Client: What is the target, and where does the binder sit?

Consultant: It is a SPOR domain-containing protein from Comamonadaceae. The binder, a nanobody, covers a patch of strands, neighbouring helices and loops. Every structure and outcome here is a computational prediction, not an assay result.

Client: These are the sequences, each numbered sequentially rather than by an antibody scheme.

Target: MDEAAKAQALLDGKDVSAATPAVEGRFVVQVGAFSDAGKAREARLKVERAGLKTYTQVVETKDGRRTRVRVGPFADRAGADEAVAKLKKLDMSAAVLVL

Starting nanobody: QVQLVESVGGLVQPGDSLRLSCAASGPTFSKYFMAWFRQVPGKEREFVSHISRKGYEMYADSVEGRFTISRDSAKRTVYLQMNTLAPEDTAAYYCAATRRFVGSALRAKNYDSWGQGTLVTVSS

Here is the predicted structure of the unmutated complex.
Amino acid sequence: MDEAAKAQALLDGKDVSAATPAVEGRFVVQVGAFSDAGKAREARLKVERAGLKTYTQVVETKDGRRTRVRVGPFADRAGADEAVAKLKKLDMSAAVLVL
Amino acid sequence: QVQLVESVGGLVQPGDSLRLSCAASGPTFSKYFMAWFRQVPGKEREFVSHISRKGYEMYADSVEGRFTISRDSAKRTVYLQMNTLAPEDTAAYYCAATRRFVGSALRAKNYDSWGQGTLVTVSS
């Protein structure tokens, strides 16, 4: 998927993640869990413009739907830590998760 | 730095709800990343939830869908709404804060301000 089509889909609020990443890895970095689809889309655009590929997971809860925005997976901690450093430069928090 | 004071916790039954609050004193509340951790005696503090200064939320898997973190800048307060409480949620709950994000939001060591904690007990 080229970057222009991906950016347009994200602006339209569509999930552009077609599949889980092909690289087997033990680490992911979560940016947030958003109840507001607009905030999830905004976060994805910001992160992807900084050079990090995102994907989402939808969690159904009693209080509604939440969208987790994640980067990875990474094969090792070093890749995850590099992503965290980039997120820090964007003034975003990050949670490093071990799968 | 910031002073953090948690609300009174409580003794509740399984399935009940409880809302914790954490009042922050000081002039720069809007600059803080805020979190809740919990601790069972004999164990390390466990991450519960985090909210960034922009309002981005994160949750431990064990509480996601049941707990909600929020912040109110006018009241300089962060909240933890705990629904569908279960015995495994019994713990001392701590409010935590930092102005500087230096690593994973899940690590207690990345927070430099802490409340005294408040006990939540879920019994059957």

The best design so far is our reference. How does the nanobody substitution F33H compare with it in affinity?

Consultant: It is predicted to fall short. In CDR1, F33 grazes target D91 and S93, and histidine grazes only S93. So small a contact change explains little.

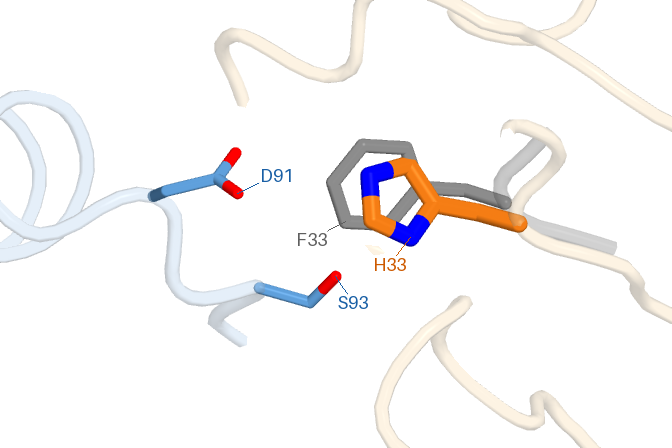
F33H beside target D91 and S93, with the old side chain gray, the new one orange and target residues blue. These views use one predicted model apiece and draw its polar contacts as dashes; the description keeps to bonds found in a majority of the models.

Client: Does M58L/A105V make the association less stable?

Consultant: No, predicted stability rises, and this becomes the reference. In CDR2, leucine keeps methionine's contacts with target V31 and A95, trading S93 and A94 for Q30 and G32. In CDR3, valine keeps the backbone hydrogen bond to target A94 and adds packing along S93 to A95. Branched hydrophobic groups may suit these small residues, but neither substitution can be credited alone.

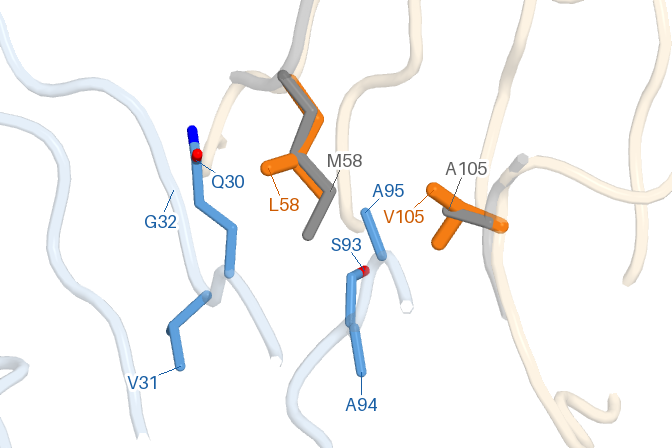
M58L/A105V with target Q30 to G32 and S93 to A95.

Client: Predict the effect of L58S on complex formation.

Consultant: It is predicted to be strongly disfavoured, with no reliable binding arrangement. Small, polar serine probably cannot replace leucine's cover over the target strand at Q30 to G32.

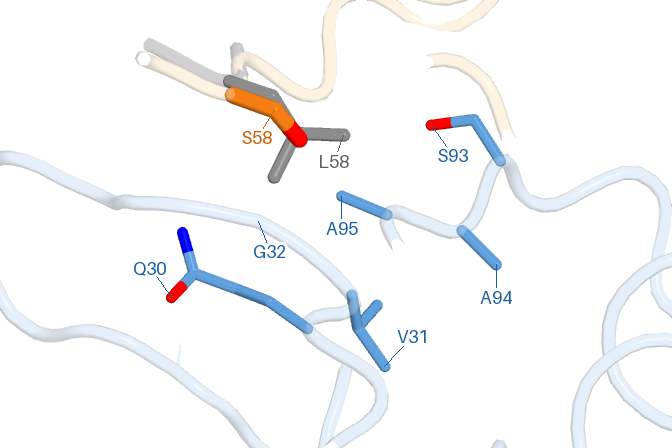
L58S with target Q30 to G32 and S93 to A95.

Client: How does S104Q compare with the reference?

Consultant: It is predicted to outperform it and is carried forward. Both CDR3 residues lie against target V96 and hydrogen-bond to its backbone, so the direct contacts do not explain the gain. It may come from small shifts elsewhere, such as nanobody F33 settling against target S93.

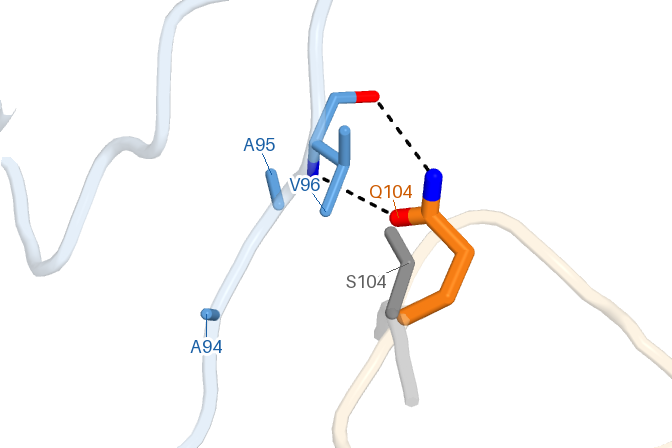
S104Q beside target A94, A95 and V96.

Client: Does E57W destabilise the association?

Consultant: Yes, predicted stability drops sharply, and no dependable pose emerges. In CDR2, E57 pairs its backbone with target A33 and forms a salt bridge to R66. Tryptophan removes the charge, and its bulk may disturb the pairing.

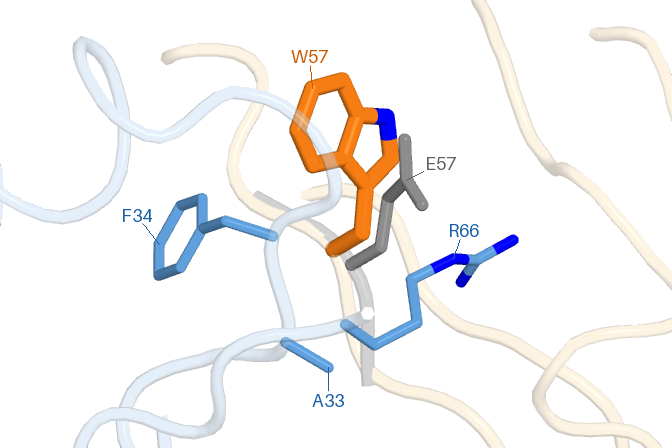
E57W near target A33, F34 and R66.

Client: What does L106E do to complex formation?

Consultant: It is predicted to hinder it greatly. This CDR3 leucine rests on target A95, whereas glutamate moves to V96 and hydrogen-bonds to its backbone. The salt bridge from nanobody D61 to target R68 also goes. A charge seems ill suited to this nonpolar stretch.

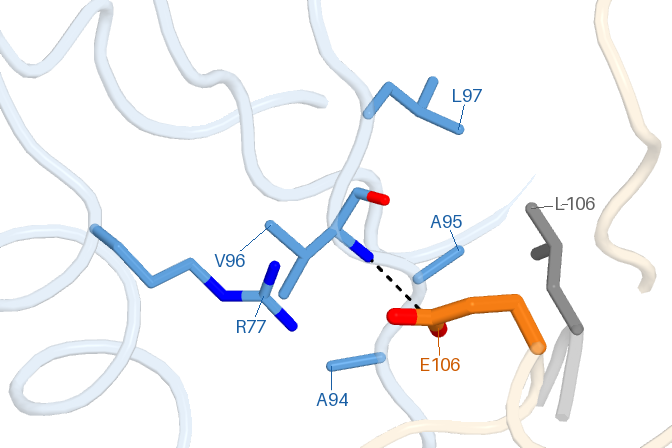
L106E with target R77 and A94 to L97.

Client: Where does Y56F/G103Y stand on affinity?

Consultant: Far below the reference in the predictions, without a credible pose. In CDR2, Y56 nestles against target F34, A43 and M92, while G103 in CDR3 skims V84, A94 and V96. The lost hydroxyl, crowding at the glycine, or both could be responsible.

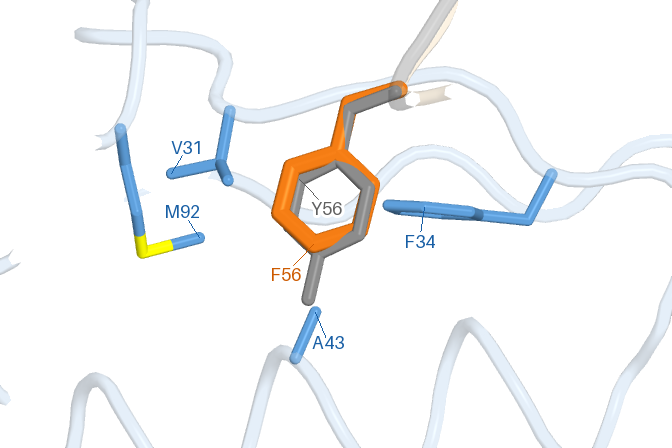
Y56F among target V31, F34, A43 and M92.

Client: Is the association less stable with Y56M?

Consultant: Yes, it is predicted to be much less stable. Methionine keeps target F34 and M92 but loses A43, and nanobody V102 loses its backbone bond to target A94. A flexible chain probably fills this hydrophobic patch less well than tyrosine's ring.

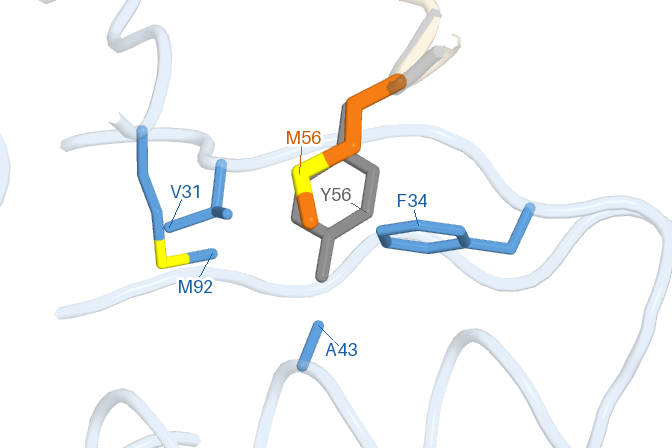
Y56M among target V31, F34, A43 and M92.

Client: What is expected of Y56V/L58G?

Consultant: Complex formation is predicted to be heavily disfavoured, and no pose is trustworthy. Both substitutions shrink CDR2 side chains, presumably uncovering target F34, A43 and M92 as well as Q30 to G32.

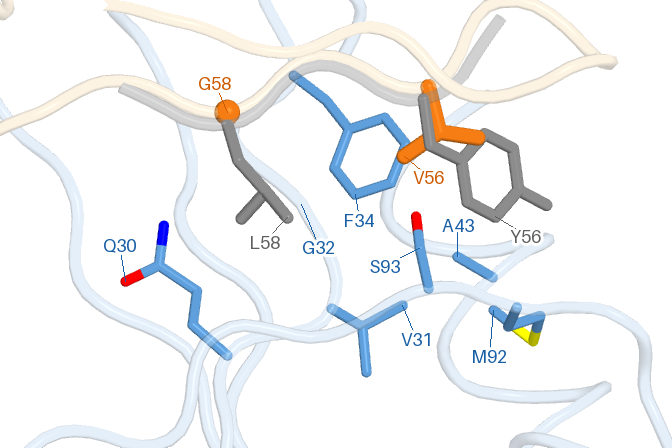
Y56V/L58G laid onto the earlier design's pose, with target Q30 to G32, F34, A43 and M92.

Client: How does Y56W/L106Y compare?

Consultant: Its predicted affinity falls far short. Tryptophan keeps tyrosine's partners and also reaches target K46, while Y106 swaps packing on target A95 for a hydrogen bond to the V96 backbone. Added contact need not mean better fit, though the blame cannot be divided here.

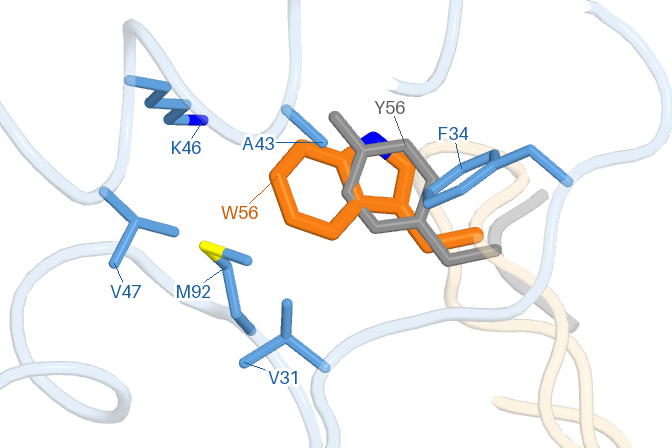
Y56W with target F34, A43, K46 and M92.

Client: Does Y56V alone weaken the association?

Consultant: Yes, greatly, by prediction. Valine touches target F34 but no longer A43 or M92, and nanobody H50 loses its hydrogen bond to target S93. Valine appears too short to span the patch.

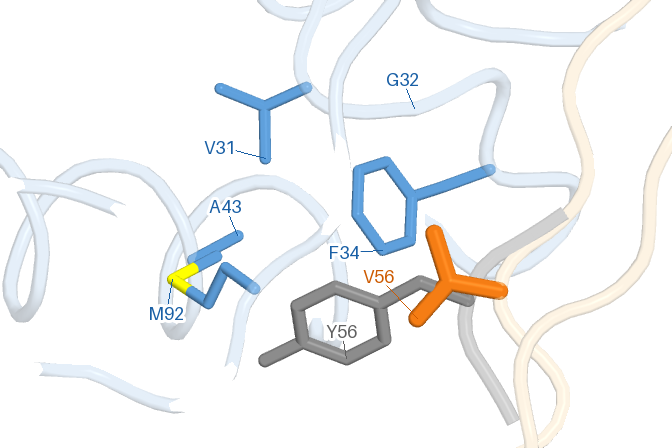
Y56V with target F34, A43 and M92.

Client: Predict the effect of F33L on complex formation.

Consultant: It is predicted to be strongly disfavoured. F33 now leans on target S93, which leucine only brushes, and nanobody F101 loses target L87 and S93. Given the histidine variant too, a six-membered ring may help support the neighbouring CDR3.

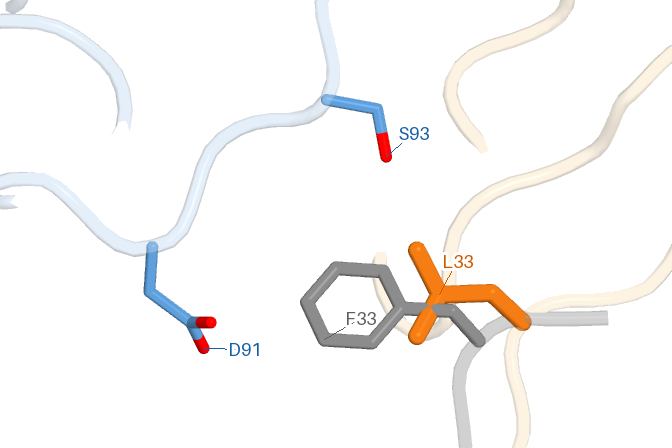
F33L beside target D91 and S93.

Client: How does Y59E/G103V fare against the reference?

Consultant: It is predicted to bind far more weakly, with no convincing pose. In CDR2, Y59 lies against target R66, and glutamate's opposite charge does not rescue the variant. Both variants replacing G103 lack a reliable pose, hinting at little room there, but neither isolates it.

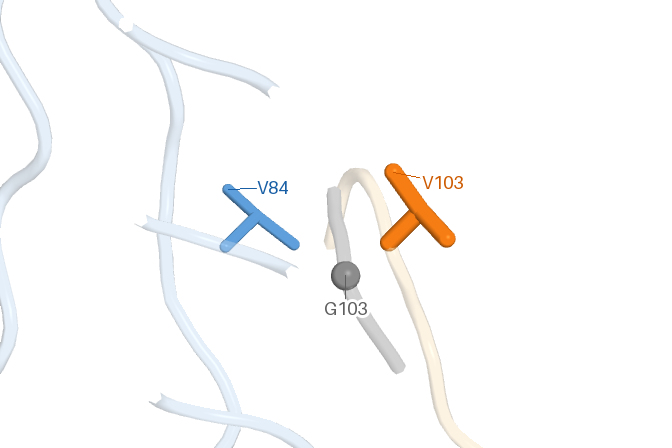
G103V near target V84.

Client: Does F33Y/L106F make the association less stable?

Consultant: No, predicted stability is about the same, and the reference stays. Y33 keeps target S93 and adds a hydrogen bond to D91, while F106 leaves target A95 and just grazes V96. A gain and a loss may cancel, or both may be neutral.

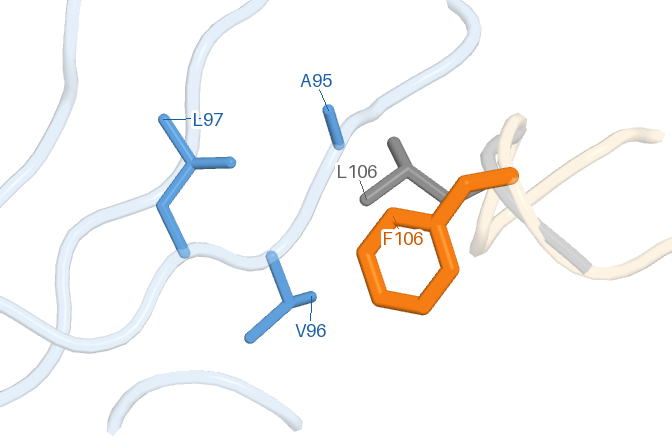
L106F beside target A95, V96 and L97.

Client: What does F101Y do to complex formation?

Consultant: It is predicted to favour it, making this the new reference. The CDR3 ring loses target V84 but stays against L87, K88, M92 and S93, and gains a hydrogen bond to the M92 backbone. That bond plausibly anchors an already well-seated ring.

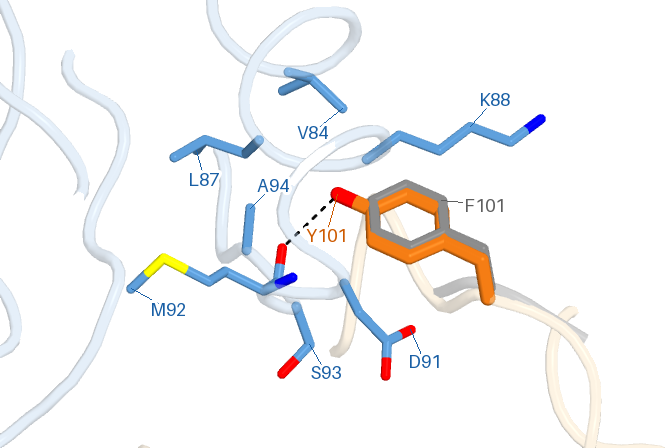
F101Y among target V84, L87, K88, M92 and S93.

Client: How does Q104Y/V105Y compare in affinity?

Consultant: It is predicted to fall well short, by a large margin. Y104 reaches target R77 and D81, hydrogen-bonding to the latter, but gives up the bond to the V96 backbone. Y105 loses valine's backbone bond to target A94 and its packing on A95. The rings may prise CDR3 away from this stretch.

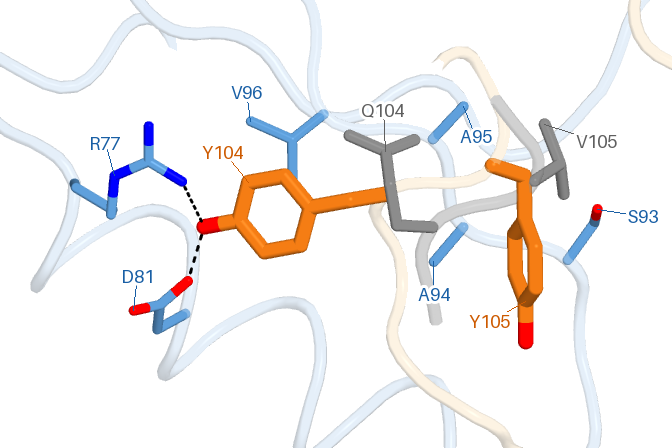
Q104Y/V105Y with target R77, D81 and S93 to V96.

Client: Does Q104W lower stability?

Consultant: Yes, the predicted drop is large. Tryptophan lies against target R77 and V96 but lacks the hydrogen bond to V96 that serine and glutamine both make. Nanobody H50 also loses target S93. A slim polar residue seems to fit better.

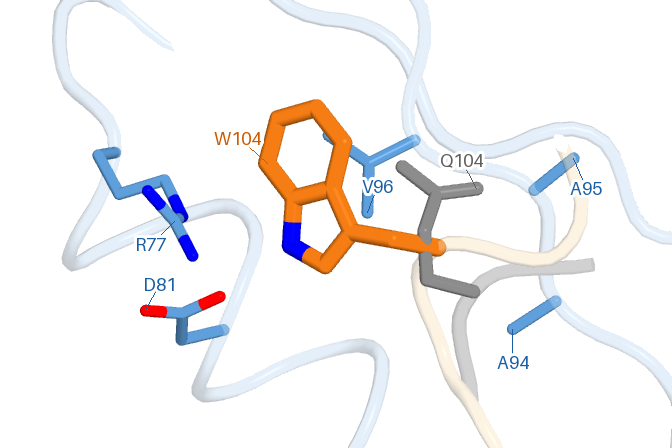
Q104W with target R77, D81 and V96.

Client: Predict the effect of V102F on complex formation.

Consultant: It is predicted to be strongly disfavoured. Phenylalanine only glances off target K88, and valine's backbone bond to A94 disappears. Nanobody Y101 also loses target L87, suggesting that the ring displaces CDR3.

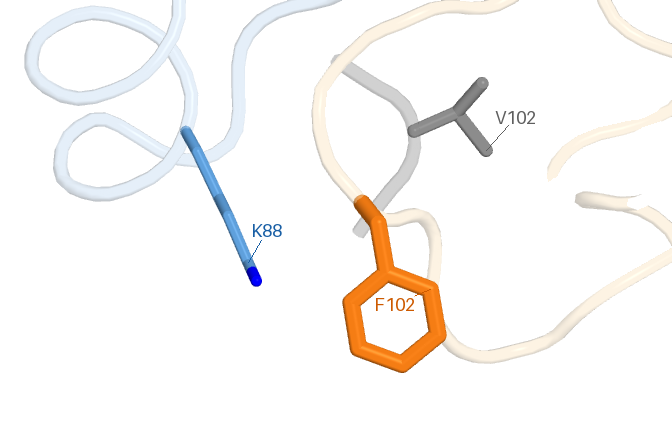
V102F near target K88, with the old binder laid onto the new pose.

Client: Which design is best overall?

Consultant: The one carrying M58L/F101Y/S104Q/A105V. It is predicted to bind far better than the start, with a confidently modelled interface.

Final nanobody: QVQLVESVGGLVQPGDSLRLSCAASGPTFSKYFMAWFRQVPGKEREFVSHISRKGYELYADSVEGRFTISRDSAKRTVYLQMNTLAPEDTAAYYCAATRRYVGQVLRAKNYDSWGQGTLVTVSS

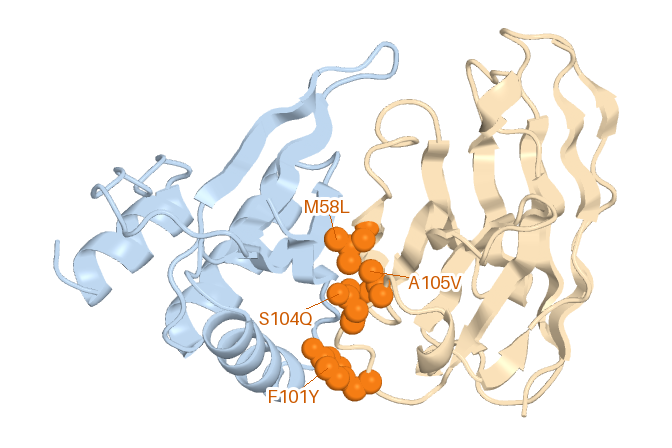
The final complex, with the target pale blue, the binder pale orange and side chains differing from the start as orange spheres.

Client: What does this target want from a binder?

Consultant: The predictions favour a close fit from CDR2 and CDR3. In CDR2, that means tyrosine at 56 against target F34, A43 and M92, glutamate at 57 pairing with target A33 and R66, and leucine at 58 over target Q30 to G32. Salt bridges from nanobody R53 to target D91, and from framework D61 and E64 to target R68, accompany this core.

In CDR3, they favour tyrosine at 101 bonding to the target M92 backbone, compact valines at 102 and 105 pairing with target A94, glutamine at 104 bonding to target V96, and a hydrophobic residue such as leucine at 106. CDR1 position 33 prefers phenylalanine, or possibly tyrosine.

They argue against replacing nanobody Y56 or E57, shrinking L58, putting an acidic residue at 106, or adding bulky rings at 102 or 104. Enlarging 103 or 105 also looks risky, though that evidence comes only from paired substitutions.